Client: How does a binder cover a mostly helical site where aromatic and aliphatic side chains lie among charged and polar ones? The target is a VapC family toxin from a Sphingomonas type II toxin-antitoxin system: MIVVDASLAVKWFLTEPDSNLALDLLERAEPDLCGPHFLGQEVCRALVAAANARRVEAVTARSAIRVWLARIESGQMPLHPVDWRMVQRATNIAIDLGHPLADCIYLALAIELDCELATCDAKFQAKASAVYPRVRLLSDFN

The starting design is a 94-residue minibinder: MTRAETRAAVDRAAAFLRRRLGRADDDDSIKIYALANDDGGDALLTARVPRRSDPSSSVLVQFVYDSATPALASFERGLRSLAGDDVPVRDDDD

Predicted structure:
């Protein structure tokens, strides 16, 4: 099992640097990829932001959102609940690392599931690996 | 989309890209990723197209496939980047 964060999952739907690497991971590791329920909203937020900024056509963003939500609803993208105990762990990690809470929610879930966390954020990976060694950059999956 | 429909959409996207970019009909260097759901509707196709001038570099071209009106729509910005580096993009208003 591998927890993915929003920075990685958005690359499935937008043409960004390393989107090919993210799509390769999806092909190889599905159905082992998962995330917190929060991931569902975060990907939608990024797709709406891209459309509003005109980085992608609105029709394309709407199609991407429909595909994303359908994959969640069908179970092709497993999302896990994050209870208030895991939220508290995430806040403690975020304060200890001096890092935004959103990223630490993904880390708290990976710790709870005893699995890898995949991220595209090199700064976060470097900080988080001091707390949990199973944090890997997308670029390291090949 | 069914697996067969997805494969057909991928084959159509690859053929479209080969034609538009002046590439051989059997050019297998273009990798296409398909994101679809099992109960029909839309699919997103992302093509990774290696540049002819530098095959270690590639451009991503994204398509929307709508099963209600089975057709591809392409994102022109990626195509223009390829034309600047490899071959002129041919007009496909036939």
């Amino acid at each position: 099992m591998i927890v993915v964060d929003a920075s990685l999952a958005v690359k499935w739907f937008l043409t960004e640097p390393d989107s090919n690497l993210a799509l390769d991971l999806l092909e190889r590791a599905e159905p082992d990829l998962c995330g917190p329920h929060f991931l569902g909203q975060e990907v939608c937020r990024a797709l709406v932001a891209a459309a509003n900024a005109r980085r992608v056509e609105a029709v394309t963003a709407r199609s991407a959102i429909r595909v994303w939500l359908a994959r969640i609803e069908s179970g092709q993208m497993p999302l896990h609940p994050v209870d208030w105990r895991m939220v508290q762990r995430a806040t403690n990690i975020a304060i200890d690392l001096g890092h935004p809470l959103a990223d630490c929610i993904y880390l708290a879930l990976a710790i709870e599931l005893d699995c890898e966390l995949a991220t595209c954020d090199a700064k976060f990976q470097a900080k988080a690996s001091a707390v949990y060694p199973r944090v890997r950059l997308l670029s390291d999956f090949n | 989309m069914t697996r067969a429909e997805t494969r057909a959409a991928v084959d159509r996207a690859a053929a479209f890209l080969r034609r538009r970019l002046g590439r051989a009909d059997d050019d297998d260097s273009i990798k296409i990723y398909a994101l679809a759901n099992d109960d029909g509707g839309d699919a997103l196709l992302t093509a990774r197209v290696p540049r002819r001038s530098d095959p270690s570099s590639s451009v991503l071209v994204q398509f929307v496939y709508d099963s209600a009106t089975p057709a591809l729509a392409s994102f022109e910005r990626g195509l223009r980047s390829l034309a600047g580096d490899d071959v002129p993009v041919r007009d496909d208003d036939d």

Consultant: It has to bury the greasy parts while leaving polar groups a partner or access to water. This one uses three strands. Its Leu35 and Leu44 meet target Phe13, its Tyr33 lies across target Leu23, Asp24 and Glu27, and its Lys31 and Asp42 pair with target Glu27 and Arg66, respectively. All structures and outcomes here are computed, with no experiment behind them.

Client: Does glutamate in place of Leu35 make the binder less effective?

Consultant: Yes, it is predicted to be far less effective. Leucine on the first strand rests against target Trp12 and Phe13, whereas the variant has no reliable docked position. A charge is probably too costly to bury against those rings. Leucine stays.

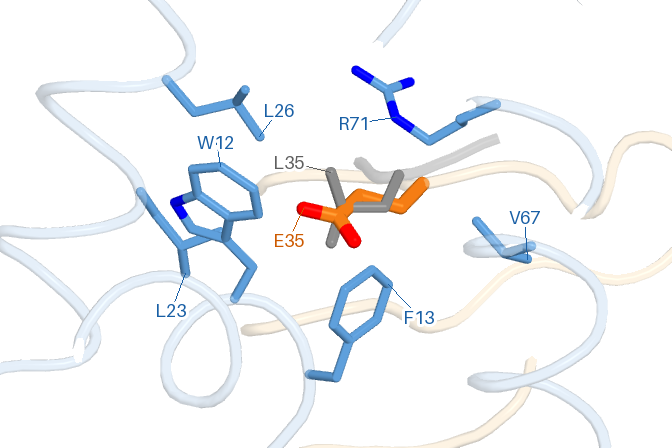
Glutamate (orange) in place of Leu35 (gray), laid onto the earlier pose, with target Trp12, Phe13, Leu26 and Arg71 in blue. Only one of the repeated predictions is pictured each time, with dashes for its possible hydrogen bonds; a bond that most other predictions lack is treated as absent in the text.

Client: What is your verdict on serine in place of Gly40: a help, a hindrance, or neither?

Consultant: A predicted help. The loop glycine has no stable contact, and serine only grazes target Arg66, Val67 and Ala70. However, binder Asn37 gains hydrogen bonds to target Ser74, Gln76 and the Ala70 backbone, so serine may act by settling the loop. This becomes the running best.

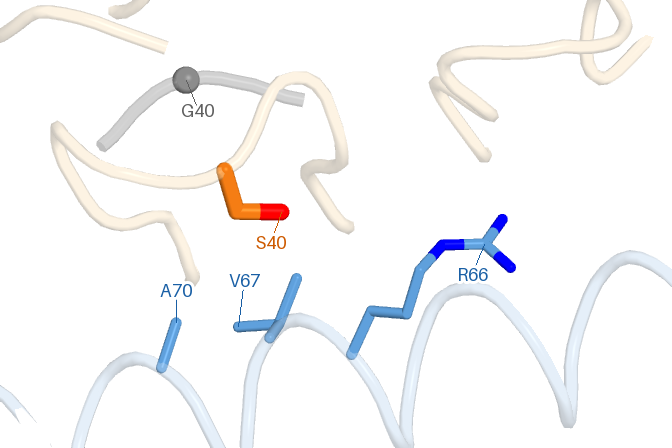
Serine in place of Gly40, with the old binder laid onto the new pose, near target Arg66, Val67 and Ala70.

Client: How would you classify tyrosine in place of Ile32 with valine in place of Leu44?

Consultant: Affinity-reducing, as modelled. Leu44 on the second strand reaches target Phe13, Ser63 and Ala64, while valine keeps only Ala64. Position 32 also loses a faint contact with target Glu27. Valine's shorter reach is a plausible cause, but the trial doesn't separate the mutations. Neither is kept.

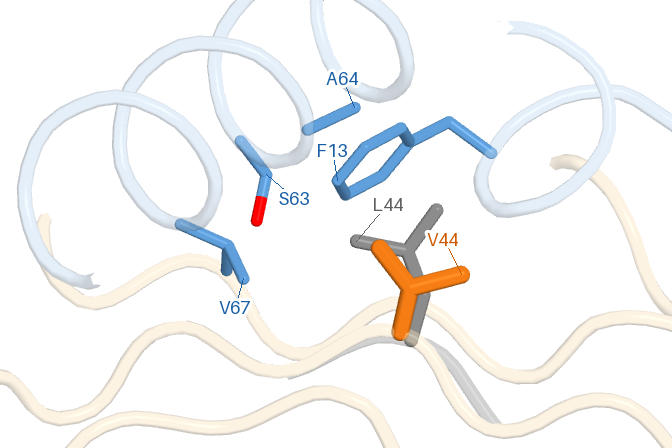
Valine in place of Leu44, with target Phe13, Ser63, Ala64 and Val67.

Client: How does threonine in place of Tyr33 compare with the running best?

Consultant: Its predicted affinity falls far short. Tyrosine on the first strand covers target Leu23, Asp24 and Glu27 and hydrogen-bonds to Asp24. Threonine still touches Leu23 and bonds to Glu27, but loses Asp24. A small hydroxyl side chain apparently cannot replace the ring's breadth and reach.

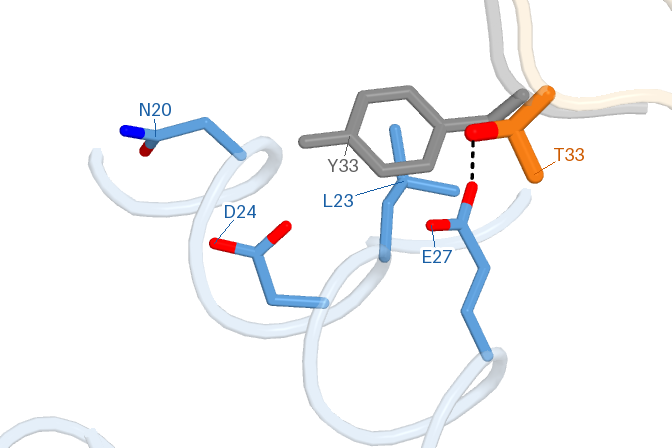
Threonine in place of Tyr33, with target Leu23, Asp24 and Glu27.

Client: Does histidine in place of Ala36 weaken binding?

Consultant: No, predicted binding is about the same. Both residues hydrogen-bond to target Arg71 through their own backbone, which may explain why the side chain matters little. Alanine stays.

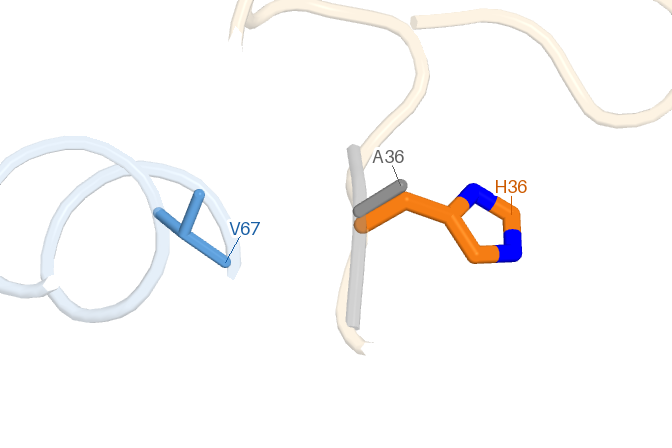
Histidine in place of Ala36, near target Val67.

Client: Is aspartate in place of Asn37, with proline in place of Asp66, a help or a hindrance?

Consultant: Neither, really, in the prediction. Position 37 gives up its hydrogen bonds and rests against target Val67 and Ala70. Proline on the third strand loses aspartate's contact with target Val59 and its salt bridge to target Arg66. The contacts don't explain why these losses cost so little. The running best stands.

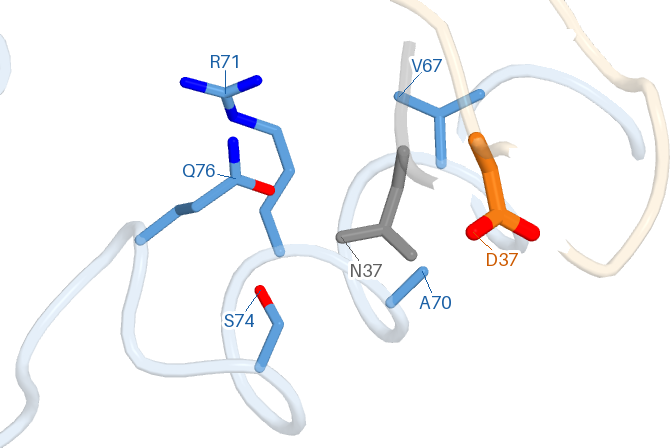
Aspartate in place of Asn37, with target Val67, Ala70, Ser74 and Gln76.

Client: Classify glutamine in place of Asp42 together with tyrosine in place of Val64.

Consultant: Strongly affinity-reducing, as computed. Glutamine loses the salt bridge to target Arg66 and the hydrogen bond to target Ser63. Tyrosine on the third strand meets target Ser63 instead of Thr60. The binder shifts, and its Leu44 leaves target Ser63 and Ala64. Crowding by the ring could be responsible, though neither mutation is isolated.

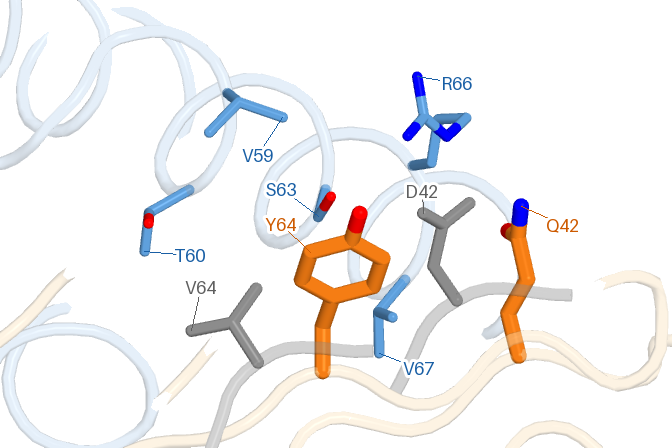
Glutamine in place of Asp42 and tyrosine in place of Val64, with target Thr60, Ser63 and Arg66.

Client: How does alanine in place of both Val64 and Ser67 compare with the running best?

Consultant: It falls short in predicted affinity. Position 64 still touches target Thr60, but loop position 67 loses a light contact with target Arg66, and binder Leu44 again leaves target Ser63 and Ala64. Valine may be the size that supports neighbouring packing, although both of its replacements come with a second mutation.

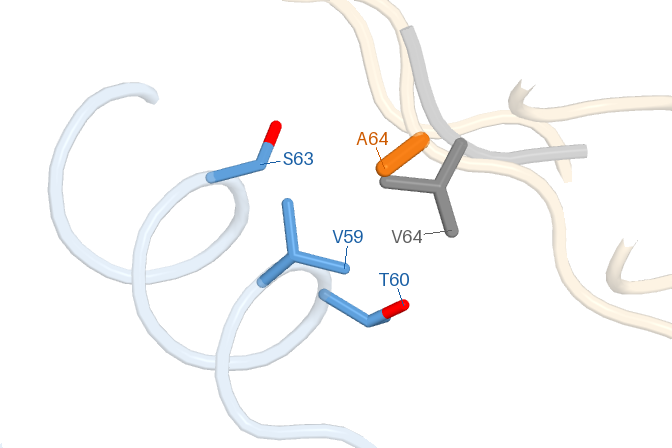
Alanine in place of Val64, with target Val59, Thr60 and Ser63.

Client: Do proline in place of Asp38 and tyrosine in place of Asp39 make the binder less effective?

Consultant: No, more effective, by prediction. Neither loop aspartate holds a contact. Proline now sits against target Ala70, Arg71, Ser74 and Gln76, while tyrosine covers target Ala70, Glu73 and Ser74 and hydrogen-bonds to the Ser74 backbone. Together, the rings seem to outweigh the bonds that binder Asn37 loses here. Both join Ser40 in the running best.

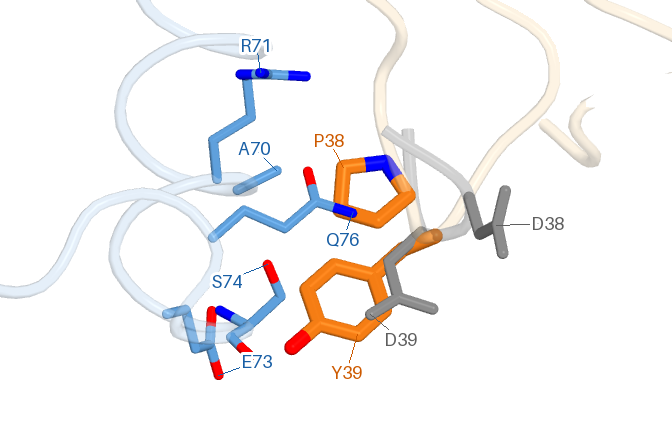
Proline in place of Asp38 and tyrosine in place of Asp39, with target Ala70, Arg71, Glu73, Ser74 and Gln76.

Client: Your verdict on glutamine in place of Ala36 with aspartate in place of Asn37?

Consultant: A predicted hindrance. Position 36 keeps its backbone bond to target Arg71, and aspartate lies more closely against target Val67 and Ala70 than asparagine does. Binder Asp42 loses its salt bridge, but the contacts don't establish a cause. Both mutations are dropped.

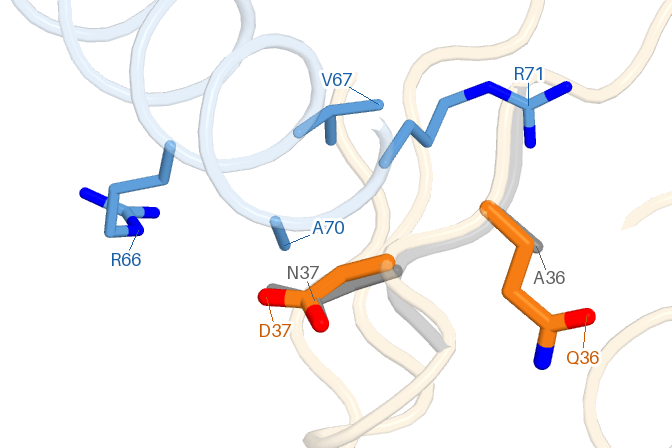
Glutamine in place of Ala36 and aspartate in place of Asn37, with target Arg66, Val67, Ala70 and Arg71.

Client: Is phenylalanine in place of Gln62 affinity-enhancing, affinity-reducing, or neutral?

Consultant: Affinity-reducing, in the model. Glutamine on the third strand hydrogen-bonds to the backbone of target Phe13 and touches target Thr15. Phenylalanine cannot make that bond and meets target Thr60 instead. This stretch of target backbone seems to prefer a polar partner.

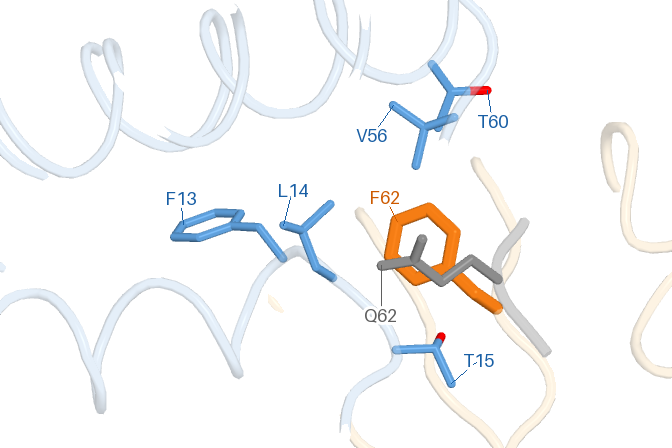
Phenylalanine in place of Gln62, with target Phe13, Thr15 and Thr60.

Client: How does glycine in place of Asp42 measure up to the running best?

Consultant: It matches it closely in predicted affinity. The salt bridge to target Arg66 disappears and glycine contacts nothing, so that bridge looks dispensable, perhaps because water competes for both charges. Its loss alone is therefore a weak explanation for the earlier setbacks. With no gain, Asp42 stays.

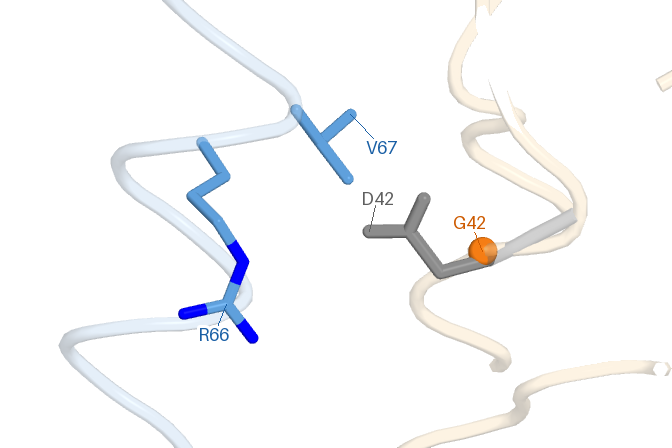
Glycine in place of Asp42, with target Arg66 and Val67.

Client: Does leucine in place of both Tyr33 and Gln62 make the binder less effective?

Consultant: Yes, far less, as predicted. Leucine at 33 keeps target Leu23 and Glu27 but loses Asp24, and leucine at 62 only brushes target Phe13, Thr15 and Thr60. Both hydrogen bonds vanish, as does binder Lys31's salt bridge. Hydrophobic contact alone seems insufficient, though each mutation's share is unknown.

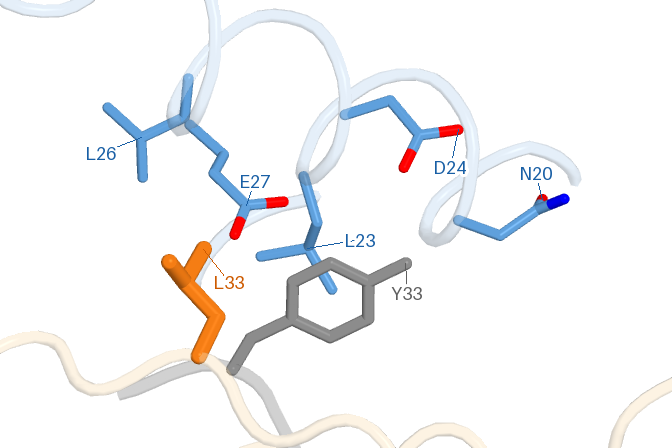
Leucine in place of Tyr33, with target Leu23, Asp24 and Glu27.

Client: Do valine in place of Ile32 and lysine in place of Leu72 help, hinder, or neither?

Consultant: They help, according to the prediction, and both enter the running best. Neither position 32 on the first strand nor 72 on the second helix has a lasting target contact before or after, so the contacts don't explain the gain.

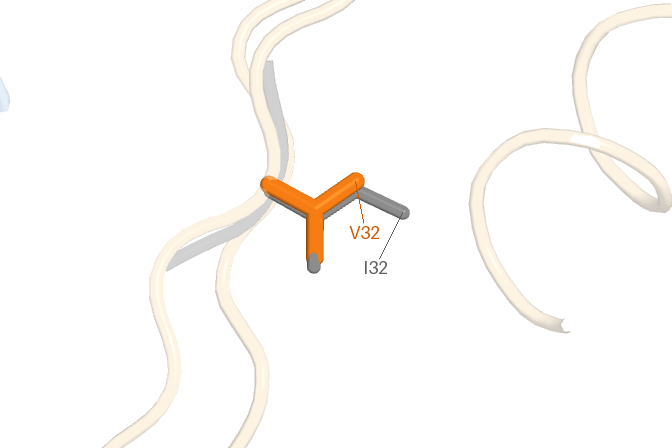
Valine in place of Ile32, with no target residue close enough to draw.

Client: How do you classify arginine in place of Tyr33 with glycine in place of Asn37?

Consultant: Strongly affinity-reducing, by prediction. Arginine forms salt bridges with target Asp24 and Glu27, but binder Lys31 loses its own to Glu27. Glycine, like asparagine, only skims the target, while binder Pro38 loses target Arg71 and binder Tyr39 loses target Ala70. A looser loop may contribute, yet the result also fits a need for tyrosine's ring.

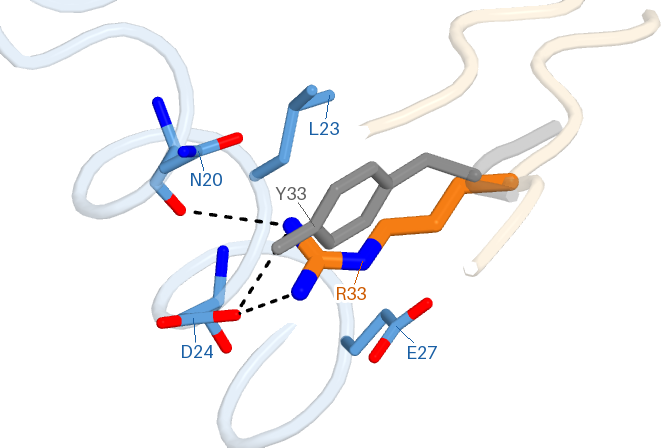
Arginine in place of Tyr33, with target Leu23, Asp24 and Glu27.

Client: How does alanine in place of Arg52 compare with the running best?

Consultant: Its expected affinity is about equal. Neither residue at this loop position engages the target, which probably accounts for that. Arginine stays.

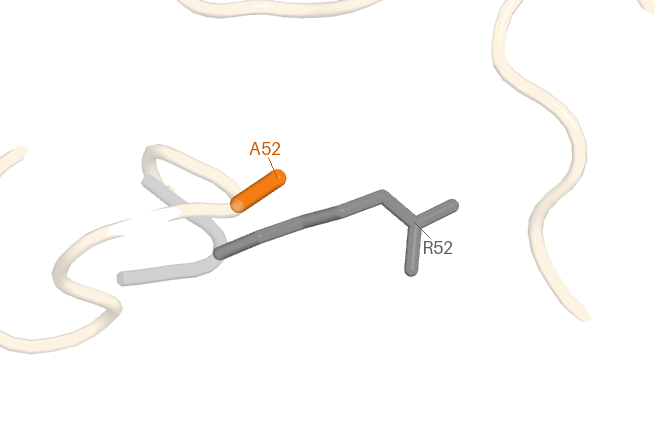
Alanine in place of Arg52, with no target residue close enough to draw.

Client: Which design is best overall?

Consultant: The one carrying Val32, Pro38, Tyr39, Ser40 and Lys72. It has a confidently modelled interface and is predicted to bind far better than the start: MTRAETRAAVDRAAAFLRRRLGRADDDDSIKVYALANPYSGDALLTARVPRRSDPSSSVLVQFVYDSATPAKASFERGLRSLAGDDVPVRDDDD

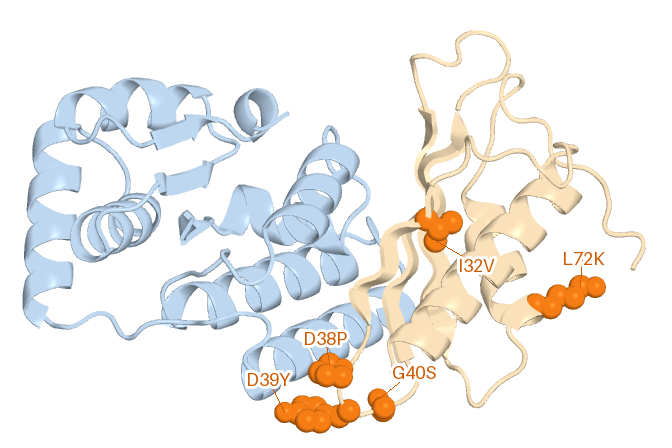
The final complex, with the target pale blue, the binder pale orange and side chains that differ from the start as orange spheres.

Client: So what does this target want from a binder?

Consultant: The predictions favor a hydrophobic centre with well-placed hydrogen bonds around it. Binder Leu35 covers target Trp12 and Phe13, and binder Leu44 appears to need its length to reach Phe13. Binder position 33 favors tyrosine, with its ring across the target helix and a bond to target Asp24, beside binder Lys31's bridge to target Glu27. Position 62 favors glutamine, bonded to the target's Phe13 backbone. In the binder's loop, Ser40 and the Pro38 and Tyr39 pair improve the fit around target Ala70 to Gln76.

The predictions argue against a negative charge at binder position 35, replacing Tyr33, or a greasy residue at 62. Less certainly, since those mutations come in pairs, they disfavor shortening Leu44 or resizing Val64. Salt bridges alone are a poor guide: removing the one at position 42 changes little, and the variant that gains them at 33 fares far worse.